The target is a bacterial cytoplasmic protein, or possibly one domain of it: MINHFEEAHRFSRFNRKSLESDSTCGCFYCIEIYHPEKIDDWADEDENTAICPYCGIDSVIGESSGYPITKEFLKSMHEVWF

The starting antibody Fv, numbered sequentially along each chain: VH: EVQLVQSGAEVKKPGESLRISCKGSGYTFTTYSIEWVRQMPGKGLEWMGDIIPFDGYTTYSPSFQGHVTISADKSISTAYLQWSSLKASDTAMYYCARKKPYAVRTMDYWGQGTLVTVSS VL: DIVMTQTPLSLPVTPGEPASISCKSSQSLKPKRSDNSFLTWYLQKPGQSPQLLIYWASNRASGVPDRFSGSGSGTDFTLKISRVEAEDVGVYYCQNSRRFPYTFGQGTKLEIK

Predicted starting complex, target first:
């Protein structure tokens, strides 16, 4: 399923609960990959949408999305969304 | 050339329904959100909400939640703003604009506006 | 909601003179780990749709003359026009671009006196 770069973006929203169960997440703006425990800022009033701790953009997806959290996949998402 | 073309001016009575449109061209419609902005006569800009056409994800300003419906038909590159029952206070200019859906991006192209007049 | 407060609301200016518009947000527009403040300025000329002027507090959009400059960080922002021209008349809006809902300031009407 190599052409899911558009679909994966939906997992960047209201993702606090899913990220709490993940060990790996990544940002498709700055391409950093890290443990979700690094996340210390949230984008909405209910604090449910993660902000990347390295670049400050609300573009974080975790492994529970079912998409590969690799630099190659994140770079491809970057090209679609940025 | 990127363009956002809105439907024409409307004159309506209170209680009537209305749907206005915003058609995008010259860019990848599905991965830019369409933002809706209200401007009441002689007043400033108010962000109403947006939609991401790719998956239909829709966000409303709390001030407009439940008062309007935002939708899109990505097969014809068109977004919609809709009222089920217009009020006189809905009289305003309505703009659409495109934006990449992440906070780093801004509204770079705007439609020409649709004037909606609601009077008895 | 983040409240965006502009001052002044009306700004009469003599052509050729500088102009300055303040925008203050009720919450920081700078994420904890970013150097950028997500504040946007728009200009609405008479009878026209708004147009993008400044993004990320200080970056001019394409085609915007260099007499326009934006500055500030966090909660306090300023738009400056080094020498006002007749074509600069209109209403200037700041917008919170950091957090939903993406609220606007009240607008500053710039007029030639």
């Amino acid at each position: 399923m190599i052409n899911h770069f558009e679909e994966a973006h939906r997992f960047s929203r209201f993702n606090r609960k899913s990220l709490e169960s993940d060990s790996t997440c990544g940002c498709f703006y700055c391409i950093e990959i890290y443990h979700p425990e690094k996340i210390d800022d949230w984008a909405d009033e209910d604090e449910n949408t993660a902000i990347c701790p390295y670049c400050g953009i609300d573009s974080v997806i975790g492994e529970s999305s079912g998409y590969p959290i690799t630099k190659e996949f994140l770079k491809s998402m970057h090209e679609v969304w940025f | 050339e990127v363009q956002l073309v809105q439907s024409g001016a409307e004159v309506k009575k209170p209680g009537e329904s209305l749907r206005i449109s915003c058609k995008g061209s010259g860019y990848t419609f599905t991965t830019y959100s369409i933002e809706w902005v209200r401007q009441m006569p002689g007043k400033g800009l108010e962000w109403m909400g947006d939609i991401i056409p790719f998956d239909g994800y829709t966000t409303y300003s709390p001030s407009f939640q439940g008062h309007v419906t935002i939708s899109a038909d990505k097969s014809i590159s068109t977004a919609y703003l809709q009222w089920s029952s217009l009020k006189a206070s809905d009289t305003a200019m309505y703009y659409c604009a495109r934006k990449k859906p992440y906070a780093v991006r801004t509204m770079d192209y705007w439609g020409q506006g649709t004037l909606v007049t609601v009077s008895s | 909601d983040i409240v965006m407060t502009q001052t002044p609301l009306s700004l009469p200016v003599t052509p050729g003179e500088p102009a300055s518009i303040s925008c203050k947000s009720s919450q920081s527009l700078k994420p904890k780990r970013s150097d950028n403040s997500f504040l946007t300025w728009y200009l609405q000329k008479p009878g026209q749709s708004p147009q993008l002027l400044i993004y990320w507090a200080s970056n001019r959009a394409s085609g915007v003359p260099d007499r326009f400059s934006g500055s500030g960080s966090g909660t306090d922002f300023t738009l400056k026009i080094s020498r006002v021209e007749a074509e600069d008349v209109g209403v200037y809006y700041c917008q919170n671009s950091r957090r939903f809902p993406y609220t606007f300031g009240q607008g500053t009407k710039l007029e030639i006196k």

The structures and binding effects described here may be plausible, but they are computed predictions, not measurements.

## VH 57, VL 34 and VL 98

What does VH Y57D + VL S34A + VL R98Y do to the starting design, our baseline? VH Tyr57 rests on target Arg13 and Phe14, VL Ser34 grazes target Cys55 and Gly56, and VL Arg98 forms a salt bridge with target Asp41.

Predicted affinity is essentially unchanged. VH Asp57 pairs with Arg13 but leaves Phe14, VL Ala34 touches Cys55, and VL Tyr98 hydrogen-bonds to Asp41. Gains and losses may cancel, and the baseline stays.

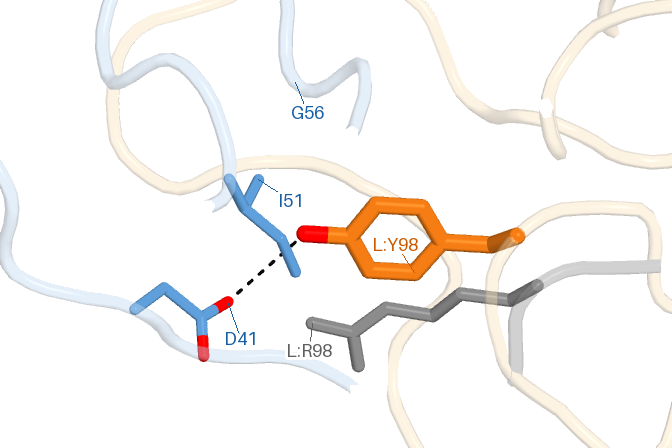
VL R98Y near target Asp41, Ile51 and Gly56, with the old side chain gray, the new one orange and target residues blue. Only one of the repeated predictions is pictured each time, with dashes for its possible hydrogen bonds; only those that persist from model to model count as bonds in the text.

## VH 57 and VL 33

How does VH Y57R + VL R33E fare? Besides the VH Tyr57 contacts, it replaces VL Arg33, which pairs with target Asp40 and lies against target Pro53.

The modelled interaction holds steady, so neither substitution is kept. VH Arg57 packs against Arg13 despite their like charges, and VL Glu33 hardly reaches the target. VL Lys32 takes over the salt bridge to Asp40, which may cushion the loss.

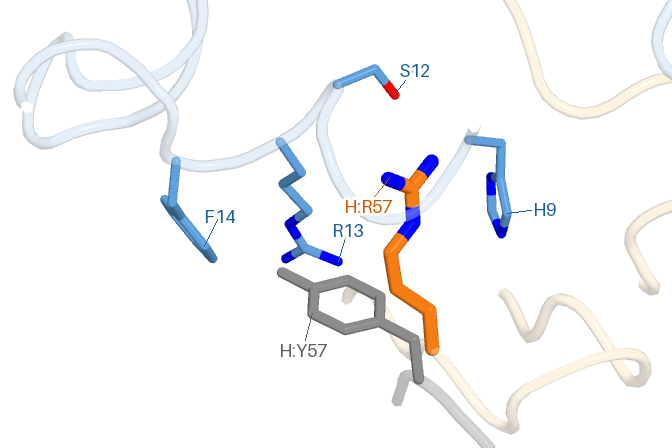
VH Y57R with target His9, Ser12, Arg13 and Phe14.

## VH 57 and VL 99

What about VH Y57F + VL R99D? VH Tyr57 loses only its hydroxyl, while VL Arg99, which bonds to target Asp41 and the Trp42 backbone, has its charge reversed.

Predicted affinity is higher, and this variant becomes the baseline. VH Phe57 lies against target His9, Arg10 and Arg13, and VL Asp99 against target Ala43 and Asp44. Better packing may contribute, but the contacts do not explain why trading a salt bridge for neighboring negative charges is tolerated.

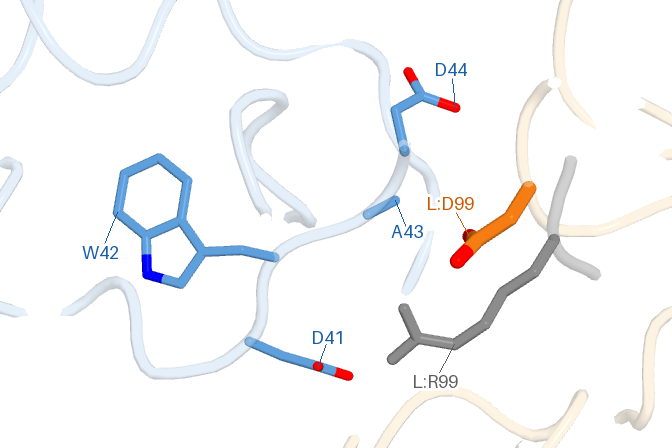
VL R99D with target Asp41, Trp42, Ala43 and Asp44.

## VH 56 and VL 34

Does VH G56F + VL S34G make a difference? VH Gly56 has no lasting target contact, and VL Ser34 only brushes target Cys55 and Gly56.

The modelled interaction gets weaker, and the variant is dropped. Neither new residue adds a contact, while VH Phe57 loses its packing on target His9 and Arg10. Replacing the adjacent glycine may disturb CDR-H2, since glycine allows backbone angles that other residues resist.

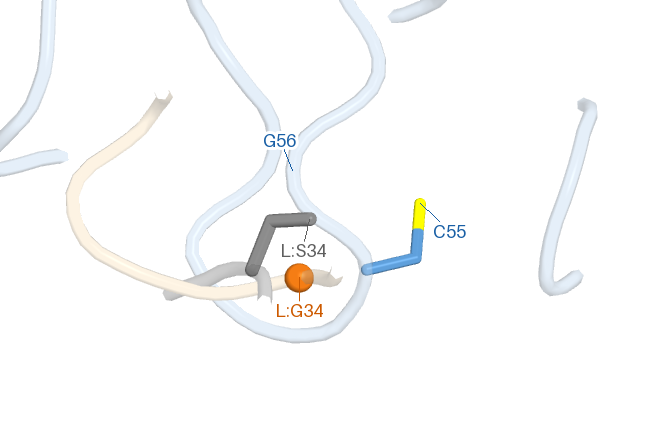
VL S34G beside target Cys55 and Gly56.

## VH 55, VH 102 and VL 33

What follows from VH D55Y + VH Y102N + VL R33Y? VH Asp55 bonds to target His9 and Arg10. VH Tyr102 sits among target His9, Phe28, Trp81 and Phe82, and VL Arg33 pairs with target Asp40.

Predicted affinity stays about level, leaving the baseline in place. Both new tyrosines substitute hydrogen bonds and packing for salt bridges. VH Asn102 loses Trp81 but keeps a bond to His9 and adds one to the target Asp58 backbone, suggesting that this pocket accepts a smaller polar residue.

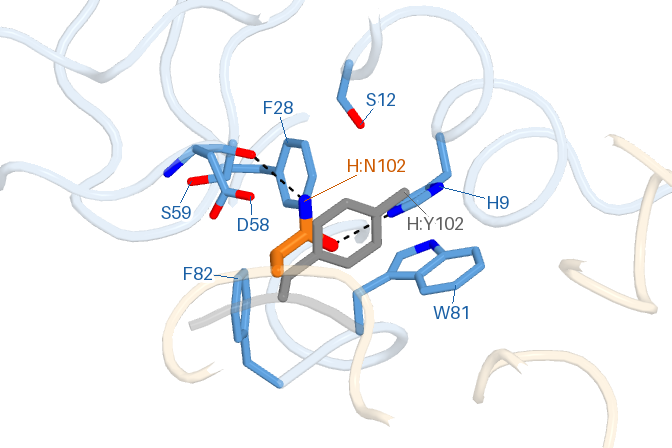
VH Y102N among target His9, Phe28, Asp58, Trp81 and Phe82.

## VH 103 and VL 33

How does the interface respond to VH A103T + VL R33K? VH Ala103 nestles against target Tyr29, Ile57 and Phe82, while VL Arg33 holds target Asp40 and Pro53.

Predicted affinity is lower, so both are discarded. VH Thr103 loses Ile57, and VL Lys33 keeps only Pro53. Earlier variants gave up the VL Arg33 salt bridge without net cost, so a poor fit of branched threonine is the likelier cause.

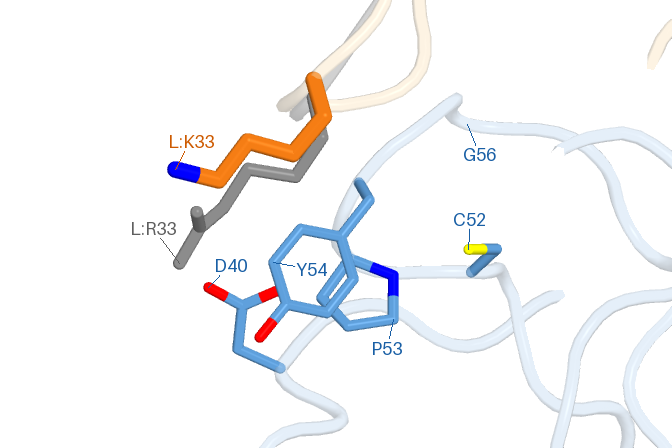
VL R33K near target Asp40, Pro53 and Tyr54.

## VH 33, VH 102 and VL 38

What happens with VH S33D + VH Y102H + VL F38W? VH Ser33 makes no stable contact, VH Tyr102 fills the aromatic pocket by target His9, and VL Phe38 touches target Ile57.

The modelled interaction gets stronger, and all three enter the baseline. VH Asp33 forms a salt bridge with target Arg13. VH His102 preserves the pocket packing and bonds to the target Asp58 backbone, while the broader VL Trp38 spans target Ile51 and Asp58. VH Arg105 also gains a salt bridge to target Asp44. Any of these could contribute.

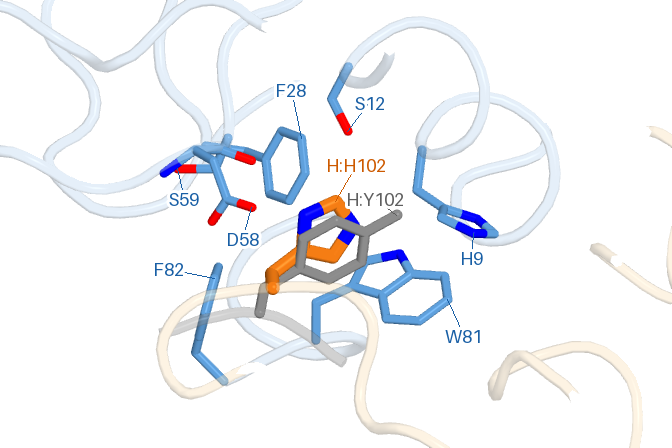
VH Y102H among target His9, Phe28, Asp58, Trp81 and Phe82.

## VH 54 and VH 103

What is the effect of VH F54I + VH A103M? VH Phe54 leans on target Glu7. VH Ala103 now touches target Ile57 and makes a backbone hydrogen bond to Asp58.

Predicted affinity comes out lower, and the baseline stands. VH Ile54 adds target Glu6 and VH Met103 adds target Tyr29 and Phe82, but VH His102 loses Trp81. The longer methionine may displace its neighbor, so extra contacts need not mean a better fit.

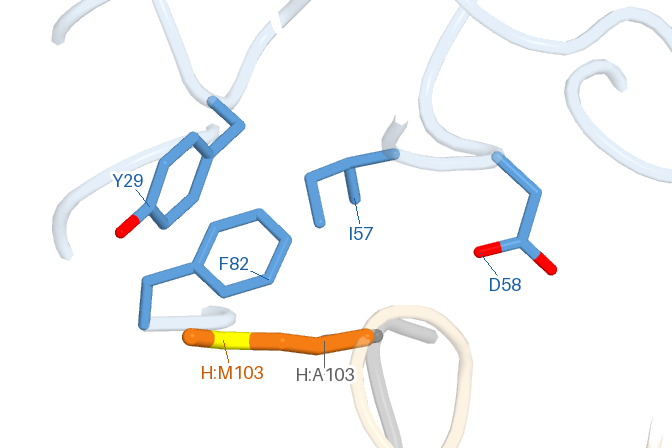
VH A103M with target Tyr29, Ile57, Asp58 and Phe82.

## VH 54 and VL 38

Where does VH F54L + VL W38H lead? The outgoing VH Phe54 touches target Glu7, and VL Trp38 covers target Ile51 and Asp58.

The modelled interaction gets much weaker, and neither is retained. VH Leu54 reaches Glu6 and Glu7, but VL His38 has no steady partner and VL Pro31 also loses Ile51. The smaller ring probably leaves that patch uncovered, though the leucine may share the blame.

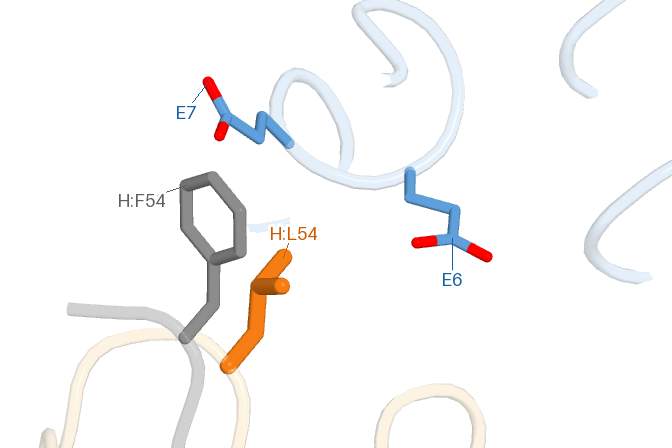
VH F54L beside target Glu6 and Glu7.

## VH 103, VH 105 and VL 31

What comes of VH A103R + VH R105N + VL P31F? VH Ala103 sits by target Ile57 and Asp58, VH Arg105 bridges target Asp44 and Asp58, and VL Pro31 touches target Ile51.

With predicted affinity lower, the variant is set aside. VH Arg103 takes over both salt bridges, VH Asn105 disengages, and VL Phe31 adds target Asp41 and Ala43. The antibody shifts, however, losing the VH Asp33 link to target Arg13 and the VH His102 contact with Trp81. The added bulk may force that movement.

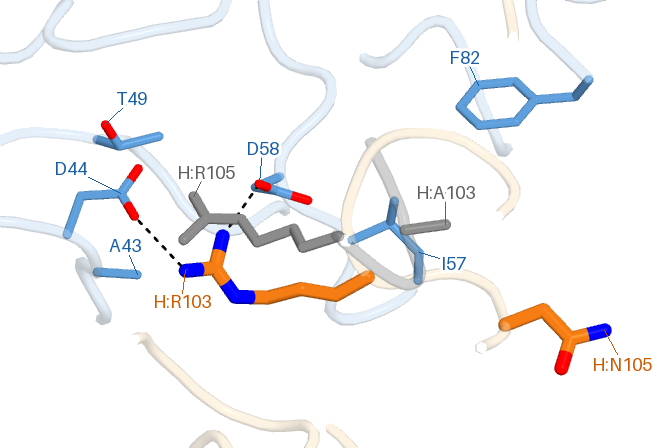
VH A103R + VH R105N near target Asp44, Ile57 and Asp58.

## VH 55, VL 33 and VL 102

How about VH D55E + VL R33H + VL Y102F? VH Asp55 pairs with target Arg10, VL Arg33 with target Asp40, and VL Tyr102 hydrogen-bonds to target Asp44.

The modelled interaction gets weaker, so the baseline remains. VL His33 still bonds to Asp40, but VH Glu55 scarcely meets Arg10. VL Phe102, lacking the hydroxyl, only skims Asp44, and VL Asp99 and Phe100 lose contacts there too. Loosening around Asp44 is a plausible cause.

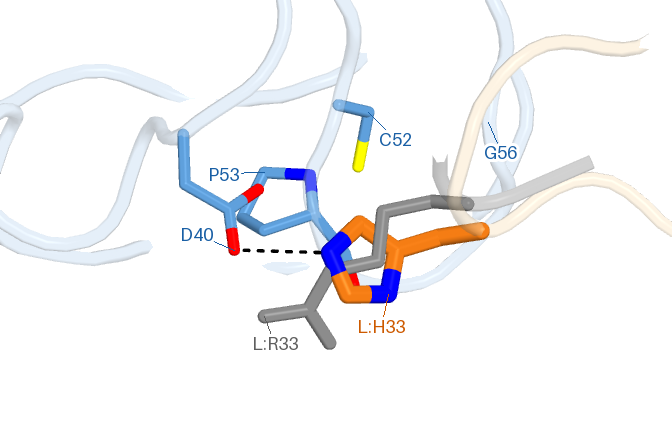
VL R33H near target Asp40, Cys52 and Pro53.

## VH 54 and VH 103 again

What if both side chains shrink, in VH F54T + VH A103G? VH Phe54 currently meets target Glu7, and VH Ala103 meets target Ile57 and Asp58.

Predicted affinity hardly moves, and nothing is carried forward. VH Thr54 still touches Glu7. VH Gly103 gives up Ile57 but keeps the backbone bond to Asp58. Neither the ring nor the methyl group seems essential.

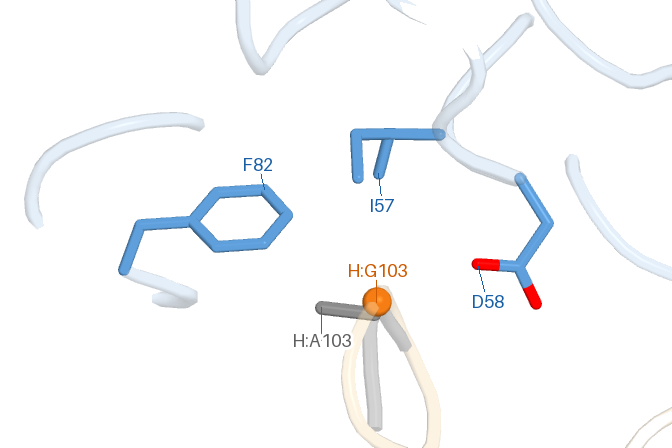
VH A103G with target Ile57, Asp58 and Phe82.

## VH 28 and VH 54

What does VH T28R + VH F54V bring? VH Thr28 just grazes target Glu6, next to the Glu7 that VH Phe54 touches.

Predicted affinity is higher, making this the new baseline. VH Arg28 packs against Glu6 and forms a salt bridge, while VH Val54 maintains the Glu7 contact. A long, positive side chain suits this acidic end of the helix and probably helps, though the two substitutions are not tested apart.

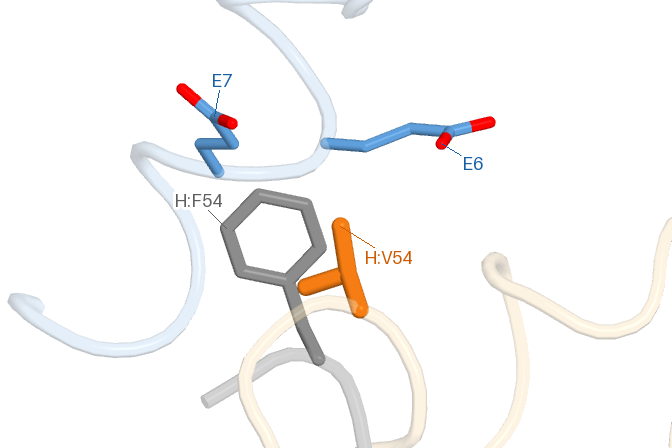
VH F54V beside target Glu6 and Glu7.

## VL 31 and VL 98

How does VL P31K + VL R98I compare? VL Pro31 rests on target Ile51. VL Arg98 pairs with target Asp41 and bonds to the backbone at Trp42 and Asp44.

Predicted affinity is far lower, and both are rejected. VL Lys31 gains several contacts, but VL Ile98 barely engages, and VL Phe100 and Tyr102 stop packing on Asp44. Tyrosine, tolerated earlier at VL 98, could still bond to Asp41, whereas isoleucine cannot. Losing the proline's rigidity may also matter.

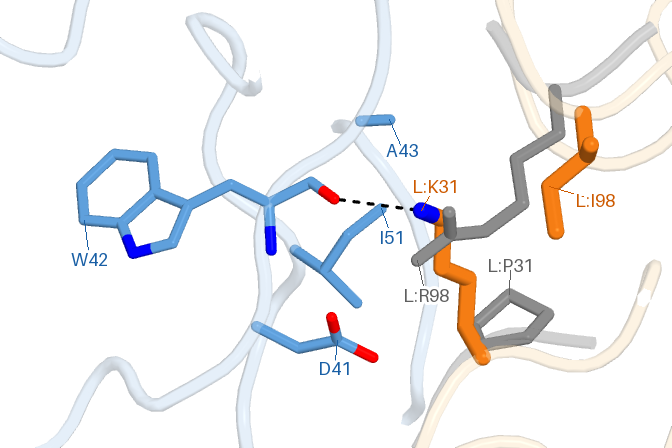
VL P31K + VL R98I with target Asp41, Trp42, Ala43 and Ile51.

## VH 28 and VL 99

What changes with VH R28Q + VL D99E? VH Arg28 pairs with target Glu6, and VL Asp99 packs on target Asp44 and bonds to its backbone.

The modelled interaction gets weaker, and the baseline is kept. VL Glu99 bonds to the backbone of target Asp44 and Glu45, while neutral VH Gln28 nearly loses Glu6. This supports, without isolating, a contribution from the VH Arg28 salt bridge.

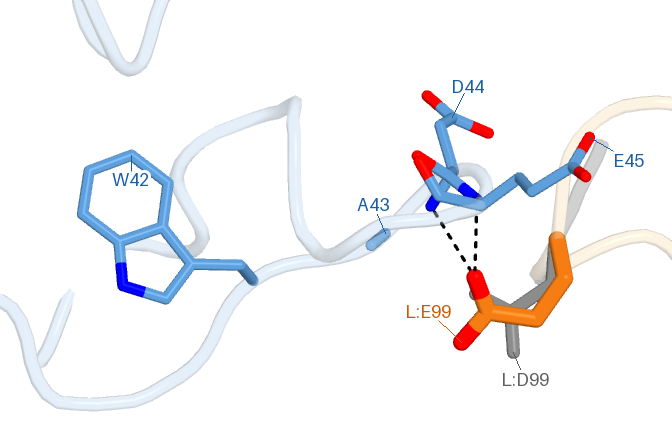
VL D99E near target Ala43, Asp44 and Glu45.

## VL 33 and VL 100

What results from VL R33L + VL F100N? VL Arg33 contacts target Asp40 and Pro53, and VL Phe100 lies against target Asp44.

The modelled interaction is about as strong as before, so neither is adopted. VL Leu33 spreads along target Pro53 to Gly56, and VL Asn100 touches target Phe14 and bonds to Glu45. These contacts apparently offset the lost ones, and the VL Arg33 salt bridge again looks replaceable.

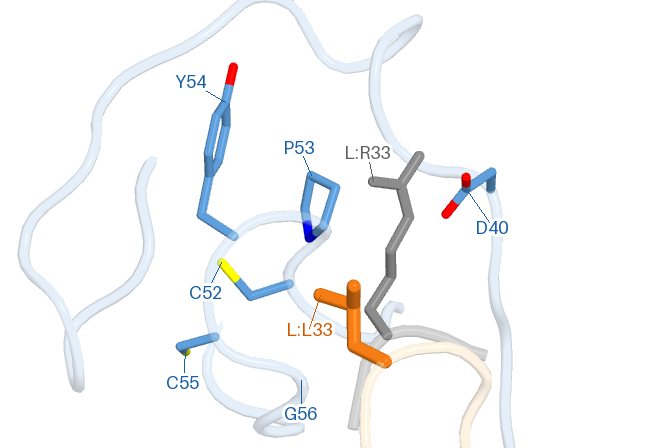
VL R33L with target Asp40, Pro53, Tyr54, Cys55 and Gly56.

## VH 33, VH 54 and VL 102

What does VH D33H + VH V54L + VL Y102W do? VH Asp33 pairs with target Arg13, VH Val54 touches target Glu7, and VL Tyr102 bonds to target Asp44.

The modelled interaction gets far weaker, and the variant is dropped. VH His33 merely packs on Arg13, VL Trp102 hardly touches Asp44, and VH Leu54 extends to Glu6. VH Ile52 also loses target His9 and Arg13. The two broken polar links are likely causes, although leucine at VH 54 again accompanies a large decline.

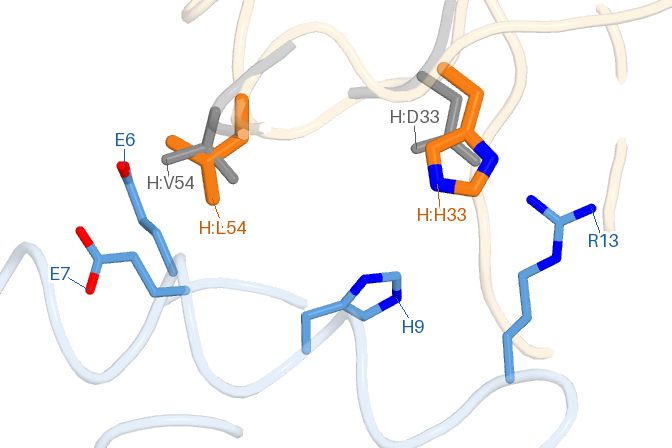
VH D33H + VH V54L with target Glu6, Glu7, His9 and Arg13.

## What this target wants

The best design carries VH T28R + S33D + F54V + Y57F + Y102H and VL F38W + R99D. Its predicted affinity is far higher than at the start, and its interface is modelled with confidence.

Its sequence is: VH: EVQLVQSGAEVKKPGESLRISCKGSGYRFTTYDIEWVRQMPGKGLEWMGDIIPVDGFTTYSPSFQGHVTISADKSISTAYLQWSSLKASDTAMYYCARKKPHAVRTMDYWGQGTLVTVSS VL: DIVMTQTPLSLPVTPGEPASISCKSSQSLKPKRSDNSWLTWYLQKPGQSPQLLIYWASNRASGVPDRFSGSGSGTDFTLKISRVEAEDVGVYYCQNSRDFPYTFGQGTKLEIK

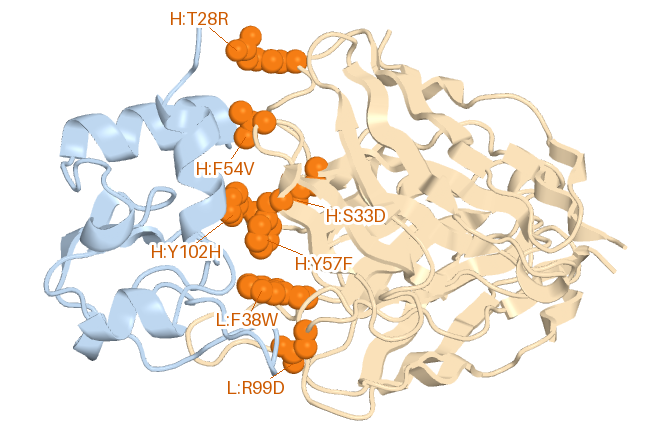
The final complex, with the target pale blue, the antibody pale orange and side chains differing from the start as orange spheres.

Although every variant combines substitutions, the predictions favor a consistent pattern. Along the target's first helix and just beyond it, they favor complementary charges: VH Arg28 for Glu6, VH Asp55 for Arg10 and VH Asp33 for Arg13. The pocket of target His9, Phe28, Trp81 and Phe82 suits a ring that can hydrogen-bond, such as VH His102, followed by a small residue at VH 103. Target Ile51 and Asp58 suit the broad ring of VL Trp38, and the acidic loop around Asp41 and Asp44 suits hydrogen-bond donors at VH 105, VL 98 and VL 102. VH 57 and VL 33 are more permissive.

The predictions argue against anything larger than alanine at VH 103, leucine or isoleucine at VH 54, bulk at VH 56, histidine at VL 38, and side chains at VL 98 or VL 102 that fail to bond with the acidic loop.